# Side-chain requirements of a minibinder against DinB

A binder at this site on the damage-inducible protein DinB of Pseudomonadota faces a mixed surface. Isoleucines and aromatic rings lie among histidines, arginines and exposed backbone, so covering nonpolar atoms risks burying polar groups without a partner. Here a 71-residue minibinder is varied at that surface, each design being compared with the parent sequence, the best found up to that point. All structures and binding outcomes are computed, not measured.

Target sequence: MNNETLQSLFHYKRWADDELLAALATLDAAQYGEAHHTALRIFNHIHVVDAIFKANLLGERHGFTATNTTETPTLAALHGAVTALDNWLVEYVTTLSPQACNTQIRFQFTDGDQGQMSRAEMLLHLVTHGGYHRGAIGRILVQCGITPPRDTLTTFLHRSEPERRGDAALADDKARP

Starting binder: NEDDLSESFRFFLMAMSFIDKMMKEGKAGMSKDEFRKEFLESFKEKTGNDPEKLKLAMEELEYALSLLFDY

Predicted complex (target, then binder):
């Protein structure tokens, strides 16, 4: 996987994370308290795994003993923490050489099992793992009457770069500001 | 409101609440079998021992655990 593709994937992840957390903010926690809390717990799991992998990518220790925490953050606190980590990940991938992307990293899972992955594989895991769990949160939103964001890489790319649609579509695109 | 939700979704939310309770009580060190046994015992009365509802509830527990803890 090349660096430009990793950069595009992490711009997508940041956008998708922000869109979903904003949608979750519209869910009435008084009316749908258990569903709201459940969505927070799943998103917190996404964030904890991202934080664990950040530490493993850097060869640093982390304090997590599991892939979720006992405490549940507020939505505002979680959104802020997710945004900060997504910003760091976007910057991190812009600094990686092709050689660094292929470097194998040994790490330990929170249950004590040993793991080894390339940097590129670890980063791809964060994108795919996040997408899997965001889908489950999107399903919770549907059950509560909220239309979830359209969370796909194709949507992100064609909204951020509408010129990709070609010359026939560009006649309509050129009419837009 | 949550009372109007599908039965499977309500069981899913109950499984999530149960997992939270266990974590807050410091019981994360239980074996998976003991954890499942406690959930089943806690949930039997709520389902009236209906075997189909018990099966659905256990499936929702496994899904909830995967969503909260799988890498």
């Amino acid at each position: 996987m090349n660096n430009e593709t990793l950069q595009s994937l992490f711009h997508y992840k940041r956008w998708a994370d922000d869109e979903l957390l904003a949608a979750l903010a519209t869910l009435d926690a008084a009316q749908y308290g258990e569903a709201h809390h459940t969505a927070l717990r799943i998103f917190n799991h996404i964030h904890v795994v991202d934080a664990i992998f950040k530490a493993n990518l850097l060869g640093e220790r982390h304090g997590f003993t599991a892939t979720n925490t006992t405490e549940t953050p507020t939505l505002a606190a979680l959104h802020g923490a997710v945004t900060a980590l997504d910003n760091w990940l976007v910057e991190y991938v812009t600094t990686l050489s092709p050689q660094a992307c292929n470097t194998q990293i040994r790490f330990q899972f929170t249950d004590g099992d040993q793991g080894q992955m390339s940097r590129a594989e670890m980063l791809l895991h964060l994108v795919t793992h996040g997408g899997y769990h965001r889908g489950a949160i999107g399903r919770i939103l549907v059950q509560c009457g909220i239309t979830p964001p359209r969370d796909t890489l194709t949507t992100f790319l064609h909204r951020s770069e509408p010129e990709r649609r070609g010359d026939a579509a560009l006649a309509d695109d050129k009419a837009r500001p | 409101n949550e009372d109007d939700l599908s039965e499977s979704f309500r069981f899913f939310l109950m499984a999530m609440s149960f997992i939270d309770k266990m974590m807050k009580e410091g019981k994360a060190g239980m074996s998976k079998d003991e954890f499942r046994k406690e959930f089943l015992e806690s949930f039997k009365e709520k389902t009236g021992n209906d075997p189909e509802k018990l099966k659905l509830a256990m499936e929702e527990l496994e899904y909830a655990l995967s969503l909260l803890f799988d890498y």

## The termini and neighbouring helices

The first design makes E2->S in the binder's N-terminal loop, where the glutamate rests against target Y32 and E34 and hydrogen-bonds to the backbone of E34 and A35. With E2->S in place, predicted binding stays level, and the parent is kept. Serine merely grazes target Q31. Losing the bonds may be offset by removing a negative charge near E34.

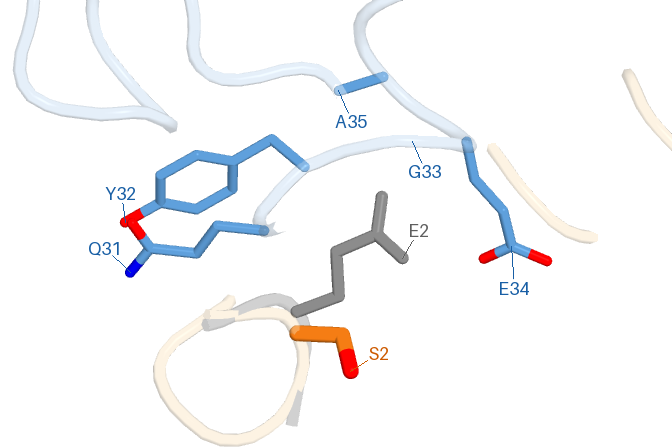
E2->S beside target Q31 to A35, with the old side chain gray, the new one orange and the target's residues blue. In every panel, a dashed line is a polar contact in that particular model; the text counts only contacts that most of the models share.

At the other terminus, D70->Q + Y71->S replaces an aspartate whose backbone bonds to target H45 and H129, and a tyrosine that lies against target F53, T67 and F109 and bonds to T110. Once these are introduced, the binder is predicted to be weaker. Q70 preserves the backbone bonds, while S71 keeps target T67 and bonds to H125 but loses the aromatic neighbours. The missing ring is a plausible cause, though neither substitution is tested alone.

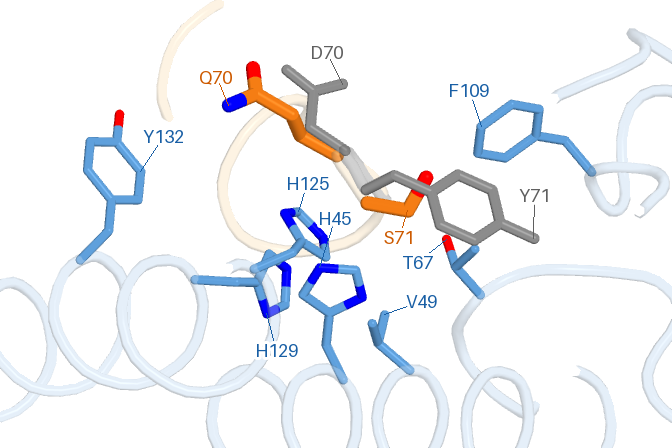
D70->Q + Y71->S near target H45, T67, F109, H125 and H129.

K24->L alters a lysine in binder helix 1 that only brushes target T70. With this substitution, the modelled binder holds the target less firmly. Leucine makes the same marginal contact, so the contacts offer no explanation.

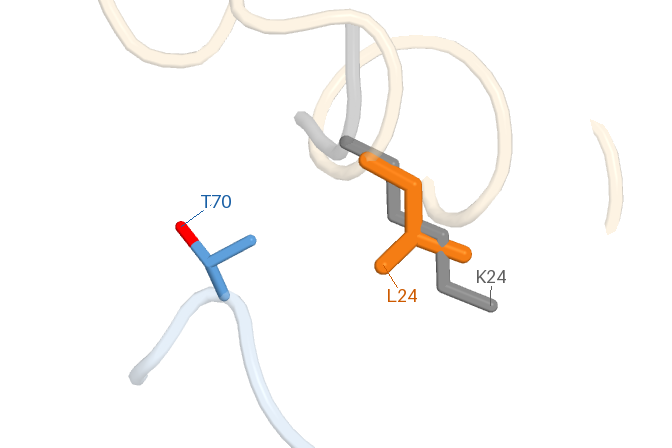
K24->L next to target T70.

N1->G + L67->N changes a terminal residue grazing target Q31 and Y32, and a helix 3 leucine that meets target I42, H133 and A136. This variant is predicted to bind more tightly than the parent sequence and replaces it. G1 remains peripheral. Binder N67 gives up A136 but stays against I42 and H133, bonding to the histidine through its side chain where leucine used its backbone. An amide may suit this partly polar spot, although a contribution from glycine cannot be excluded.

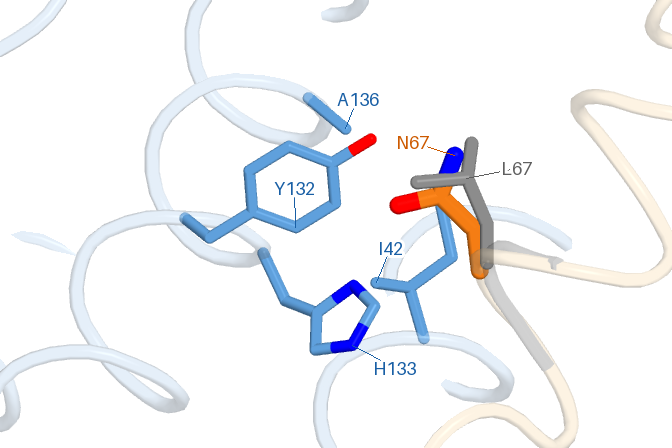
L67->N among target I42, Y132, H133 and A136.

## Helix 1 and the end of helix 3

F9->M + F12->Q + F69->L removes three binder rings. F9 touches target I140 and Q143, F12 covers T38 and I140, and F69 leans on target N68 while its backbone bonds to target T67. With these in place, computed binding falls. M9 keeps its neighbours and adds R139, but Q12 scarcely reaches I140, and L69 retains only the backbone bond. Poorer coverage of the nonpolar patch beneath position 12 is one likely contributor.

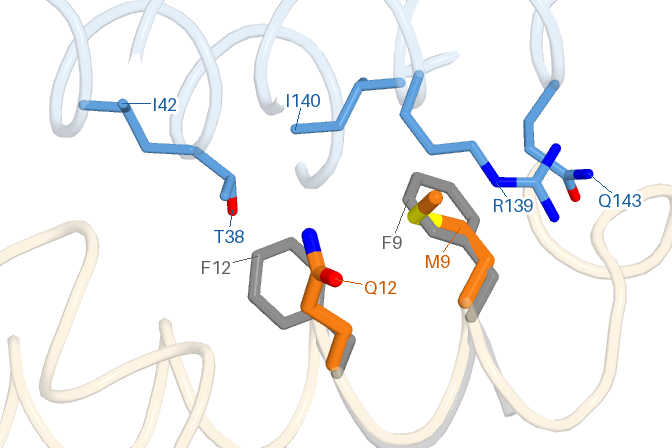
F9->M + F12->Q facing target T38, I42, R139, I140 and Q143.

In M23->F + L68->E, the outgoing methionine touches target T70, and the leucine lies against target R41, its backbone bonded to target H45 and N68. Once the pair is introduced, the binder becomes far tighter in prediction, and both are carried forward. F23 spreads across the target loop at A66, N68, T69 and T70. Binder E68 forms a salt bridge with R41 and a side-chain bond to target N68. Broader packing and charge pairing could both contribute.

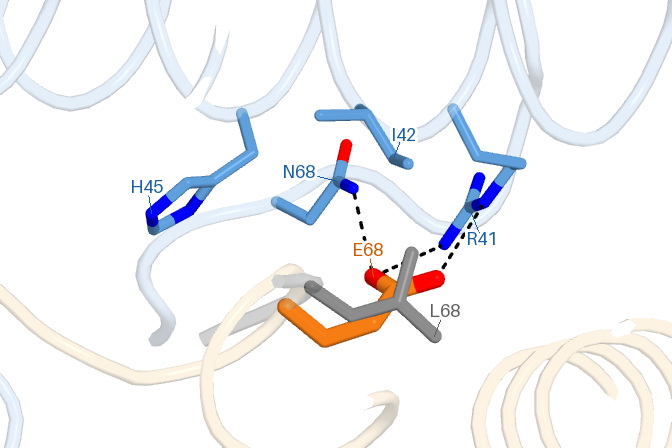
L68->E beside target R41, I42, H45 and N68.

F23->T then replaces that loop-covering ring alone. With threonine, the binder is expected to hold the target far less firmly. T23 reaches only target T70, and the distant binder E2 also loses contacts. This isolated change suggests that the ring matters greatly, probably because a short, branched side chain cannot span the loop.

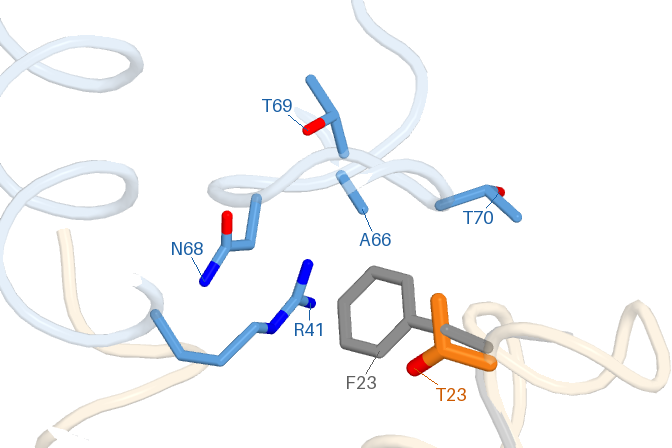
F23->T against target R41, A66 and N68 to T70.

F9->I exchanges a ring that now touches target A35, I140 and Q143. The variant binds more tightly than the parent sequence in the model and becomes the new parent. I9 lies against R139 and Q143, while binder E2, L5 and S6 gain contacts and F12 and D70 lose some. A compact side chain may let the N-terminal segment settle better.

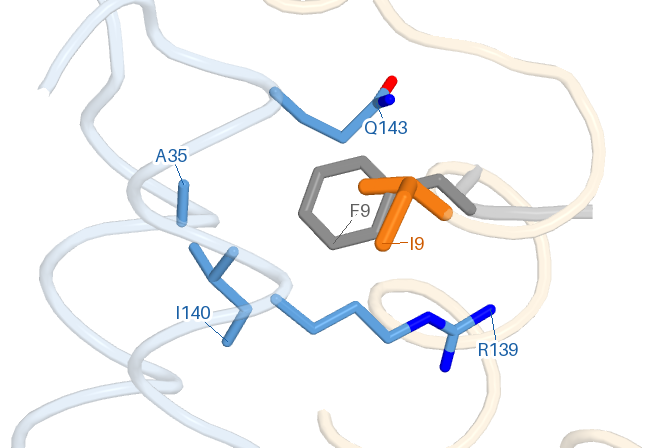
F9->I among target A35, R139, I140 and Q143.

## The N-terminal loop and the paired helices

E2->D + E62->S shortens the acid bonded to the target backbone from G33 to A35 and replaces a helix 3 glutamate with no stable target contact. With both in place, predicted binding is about level, and neither is adopted. D2 reproduces the glutamate's contacts and S62 stays out of the interface, which probably explains the similarity.

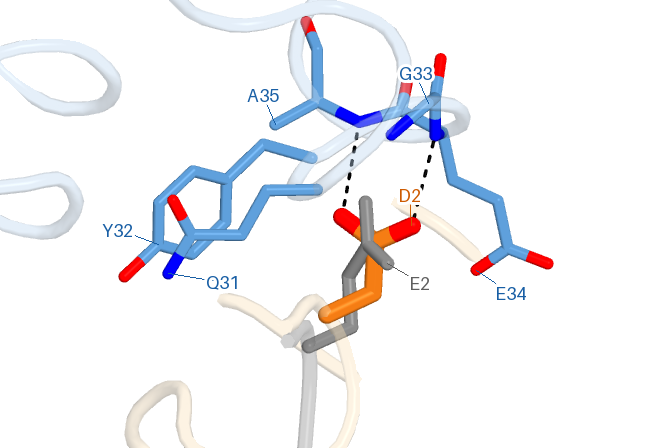
E2->D alongside target Q31 to A35.

S8->Y + F12->E + Y63->Q alters a serine bonded to target R139, a phenylalanine on target I42 and I140, and a tyrosine on target A136 and R139. Once these are introduced, the binder is predicted to be far weaker. No reliable bound arrangement emerges, so new contacts cannot be described. Placing a charge against two isoleucines is probably costly, but the three effects cannot be separated.

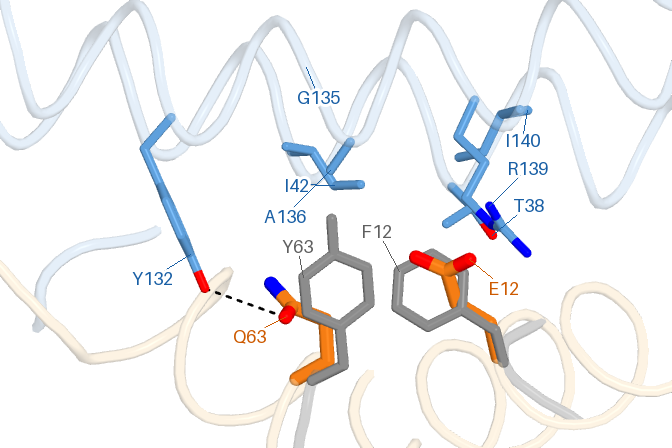
F12->E + Y63->Q near target T38, I42, A136, R139 and I140.

E2->D + Y63->I again shortens the acid at target G33 to A35, while replacing the ring on A136 and R139. With this pair, the modelled binder holds the target less firmly. D2 keeps its contacts, but I63 has no stable partner, and binder S8, I9 and E60 all lose R139. Since E2->D appeared neutral earlier, the likelier cause is loss of the tyrosine, which may hold the arginine in position.

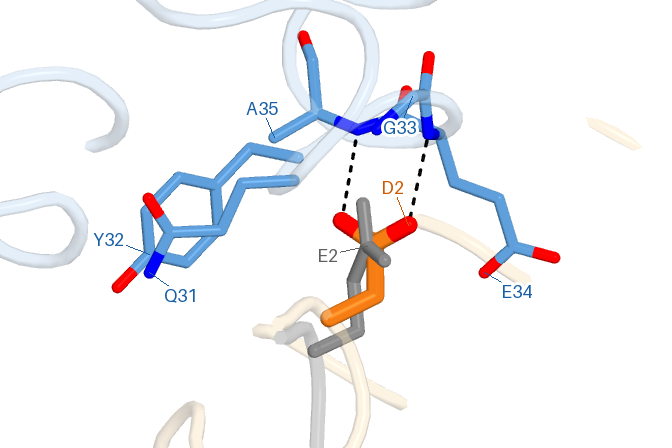
E2->D beside target Y32, G33, E34 and A35.

F23->V + Y63->F + N67->L changes the ring on the target loop, the tyrosine on A136 and R139, and the amide bonded to H133. This variant is computed to bind far less tightly than the parent sequence. V23 reaches only target T70, as threonine did, which could account for much of the loss. F63 touches Y132 and A136 without R139, binder E60 loses its salt bridge, and L67 lacks the bond to H133.

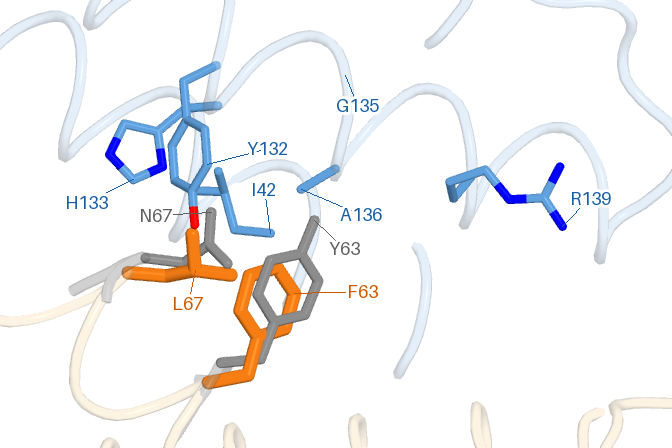
Y63->F + N67->L near target I42, Y132, H133, A136 and R139.

## The polar margins

S6->N + F23->Y + E60->Q involves a serine bonded to target Q143 by side chain and backbone, the loop-covering ring, and the glutamate paired with target R139. With these in place, predicted binding falls sharply. N6 keeps only the side-chain bond, while Y23 retains the loop contacts and bonds to the backbone of target N68. Q60 leaves the interface, and binder S8, I9 and Y63 also lose R139. Disruption around the arginine is a plausible cause, leaving the effect of Y23 unresolved.

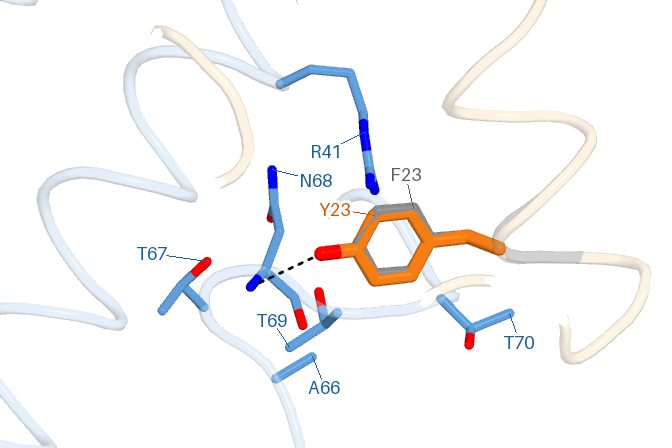
F23->Y at target R41 and the loop from A66 to T70.

E2->D + D20->E + T47->V combines the N-terminal shortening with changes to an aspartate engaging target H37 and R41 and a helix 2 threonine outside the interface. Once these are introduced, the binder becomes tighter in prediction, and all three are retained. D2 keeps its contacts and V47 makes no steady ones. E20 preserves both polar links, lies along H37 and R41 and reaches target T72, while binder K24 settles against target T70. The longer acid is the likeliest explanation, though valine could act through the binder's fold.

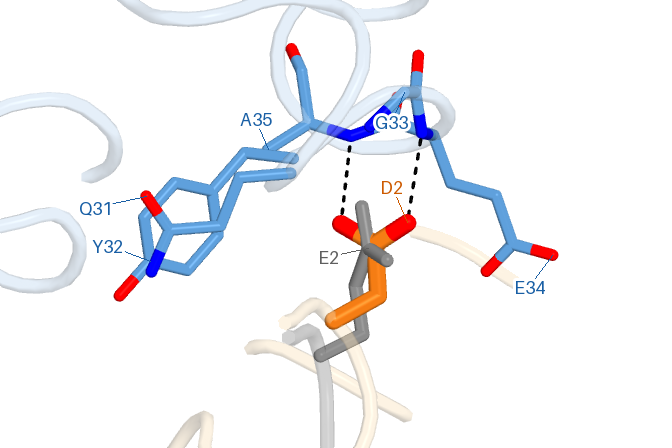
E2->D adjacent to target Q31 to A35.

G1->T + D70->S replaces the glycine grazing target Q31 and Y32, and the aspartate that rests on target H133 with its backbone bonded to H45 and H129. With these, the binder is expected to hold the target less firmly, so the parent stands. T1 remains marginal, and S70 adds side-chain bonds to H129 and H133. The contacts do not explain the decline, although a carboxylate may suit these histidines better.

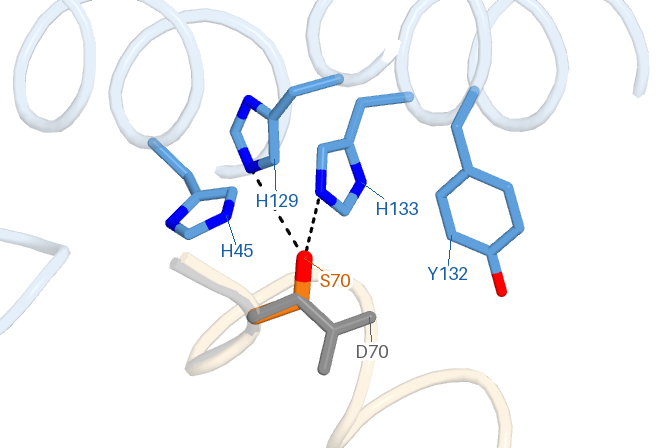
G1->T + D70->S, shown at D70->S among target H45, H129, Y132 and H133.

## The interface as a whole

The best design carries N1->G + E2->D + F9->I + D20->E + M23->F + T47->V + L67->N + L68->E. It is predicted to bind far more tightly than the starting binder, with a confidently modelled interface.

Final binder: GDDDLSESIRFFLMAMSFIEKMFKEGKAGMSKDEFRKEFLESFKEKVGNDPEKLKLAMEELEYALSNEFDY

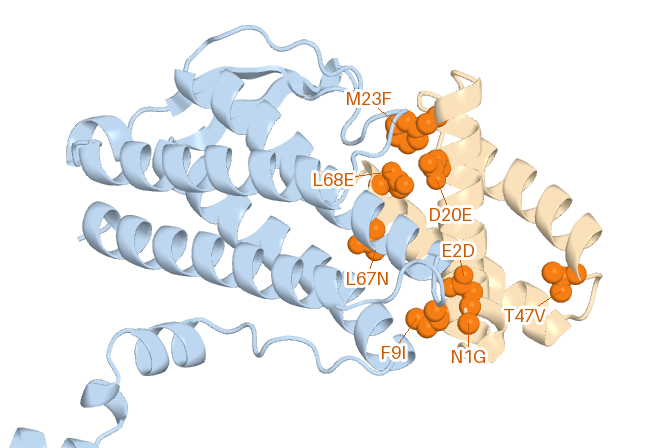
The final complex, with the target pale blue, the binder pale orange and side chains that differ from the start as orange spheres.

The predictions favor phenylalanine at binder position 23, spanning the target loop from A66 to T70, and isoleucine over phenylalanine at position 9. Both rest on single substitutions, as does the unexplained preference for lysine over leucine at 24.

Less directly, they favor nonpolar cover from binder F12, L13 and M16 over the target surface around T38, I42 and I140, and glutamates at binder positions 20 and 68 for target R41. Binder S8, E60 and Y63 appear to hold target R139 together, while binder N67 and D70 meet the histidines and Y71 lies against target F109. Position 2 tolerates either acid or serine.

The changes to avoid, on these predictions, are short branched residues at binder position 23, polar residues at 12, loss of the tyrosines at 63 and 71, and removal of the charges at 60 and 70. Most of these were tested only in combination.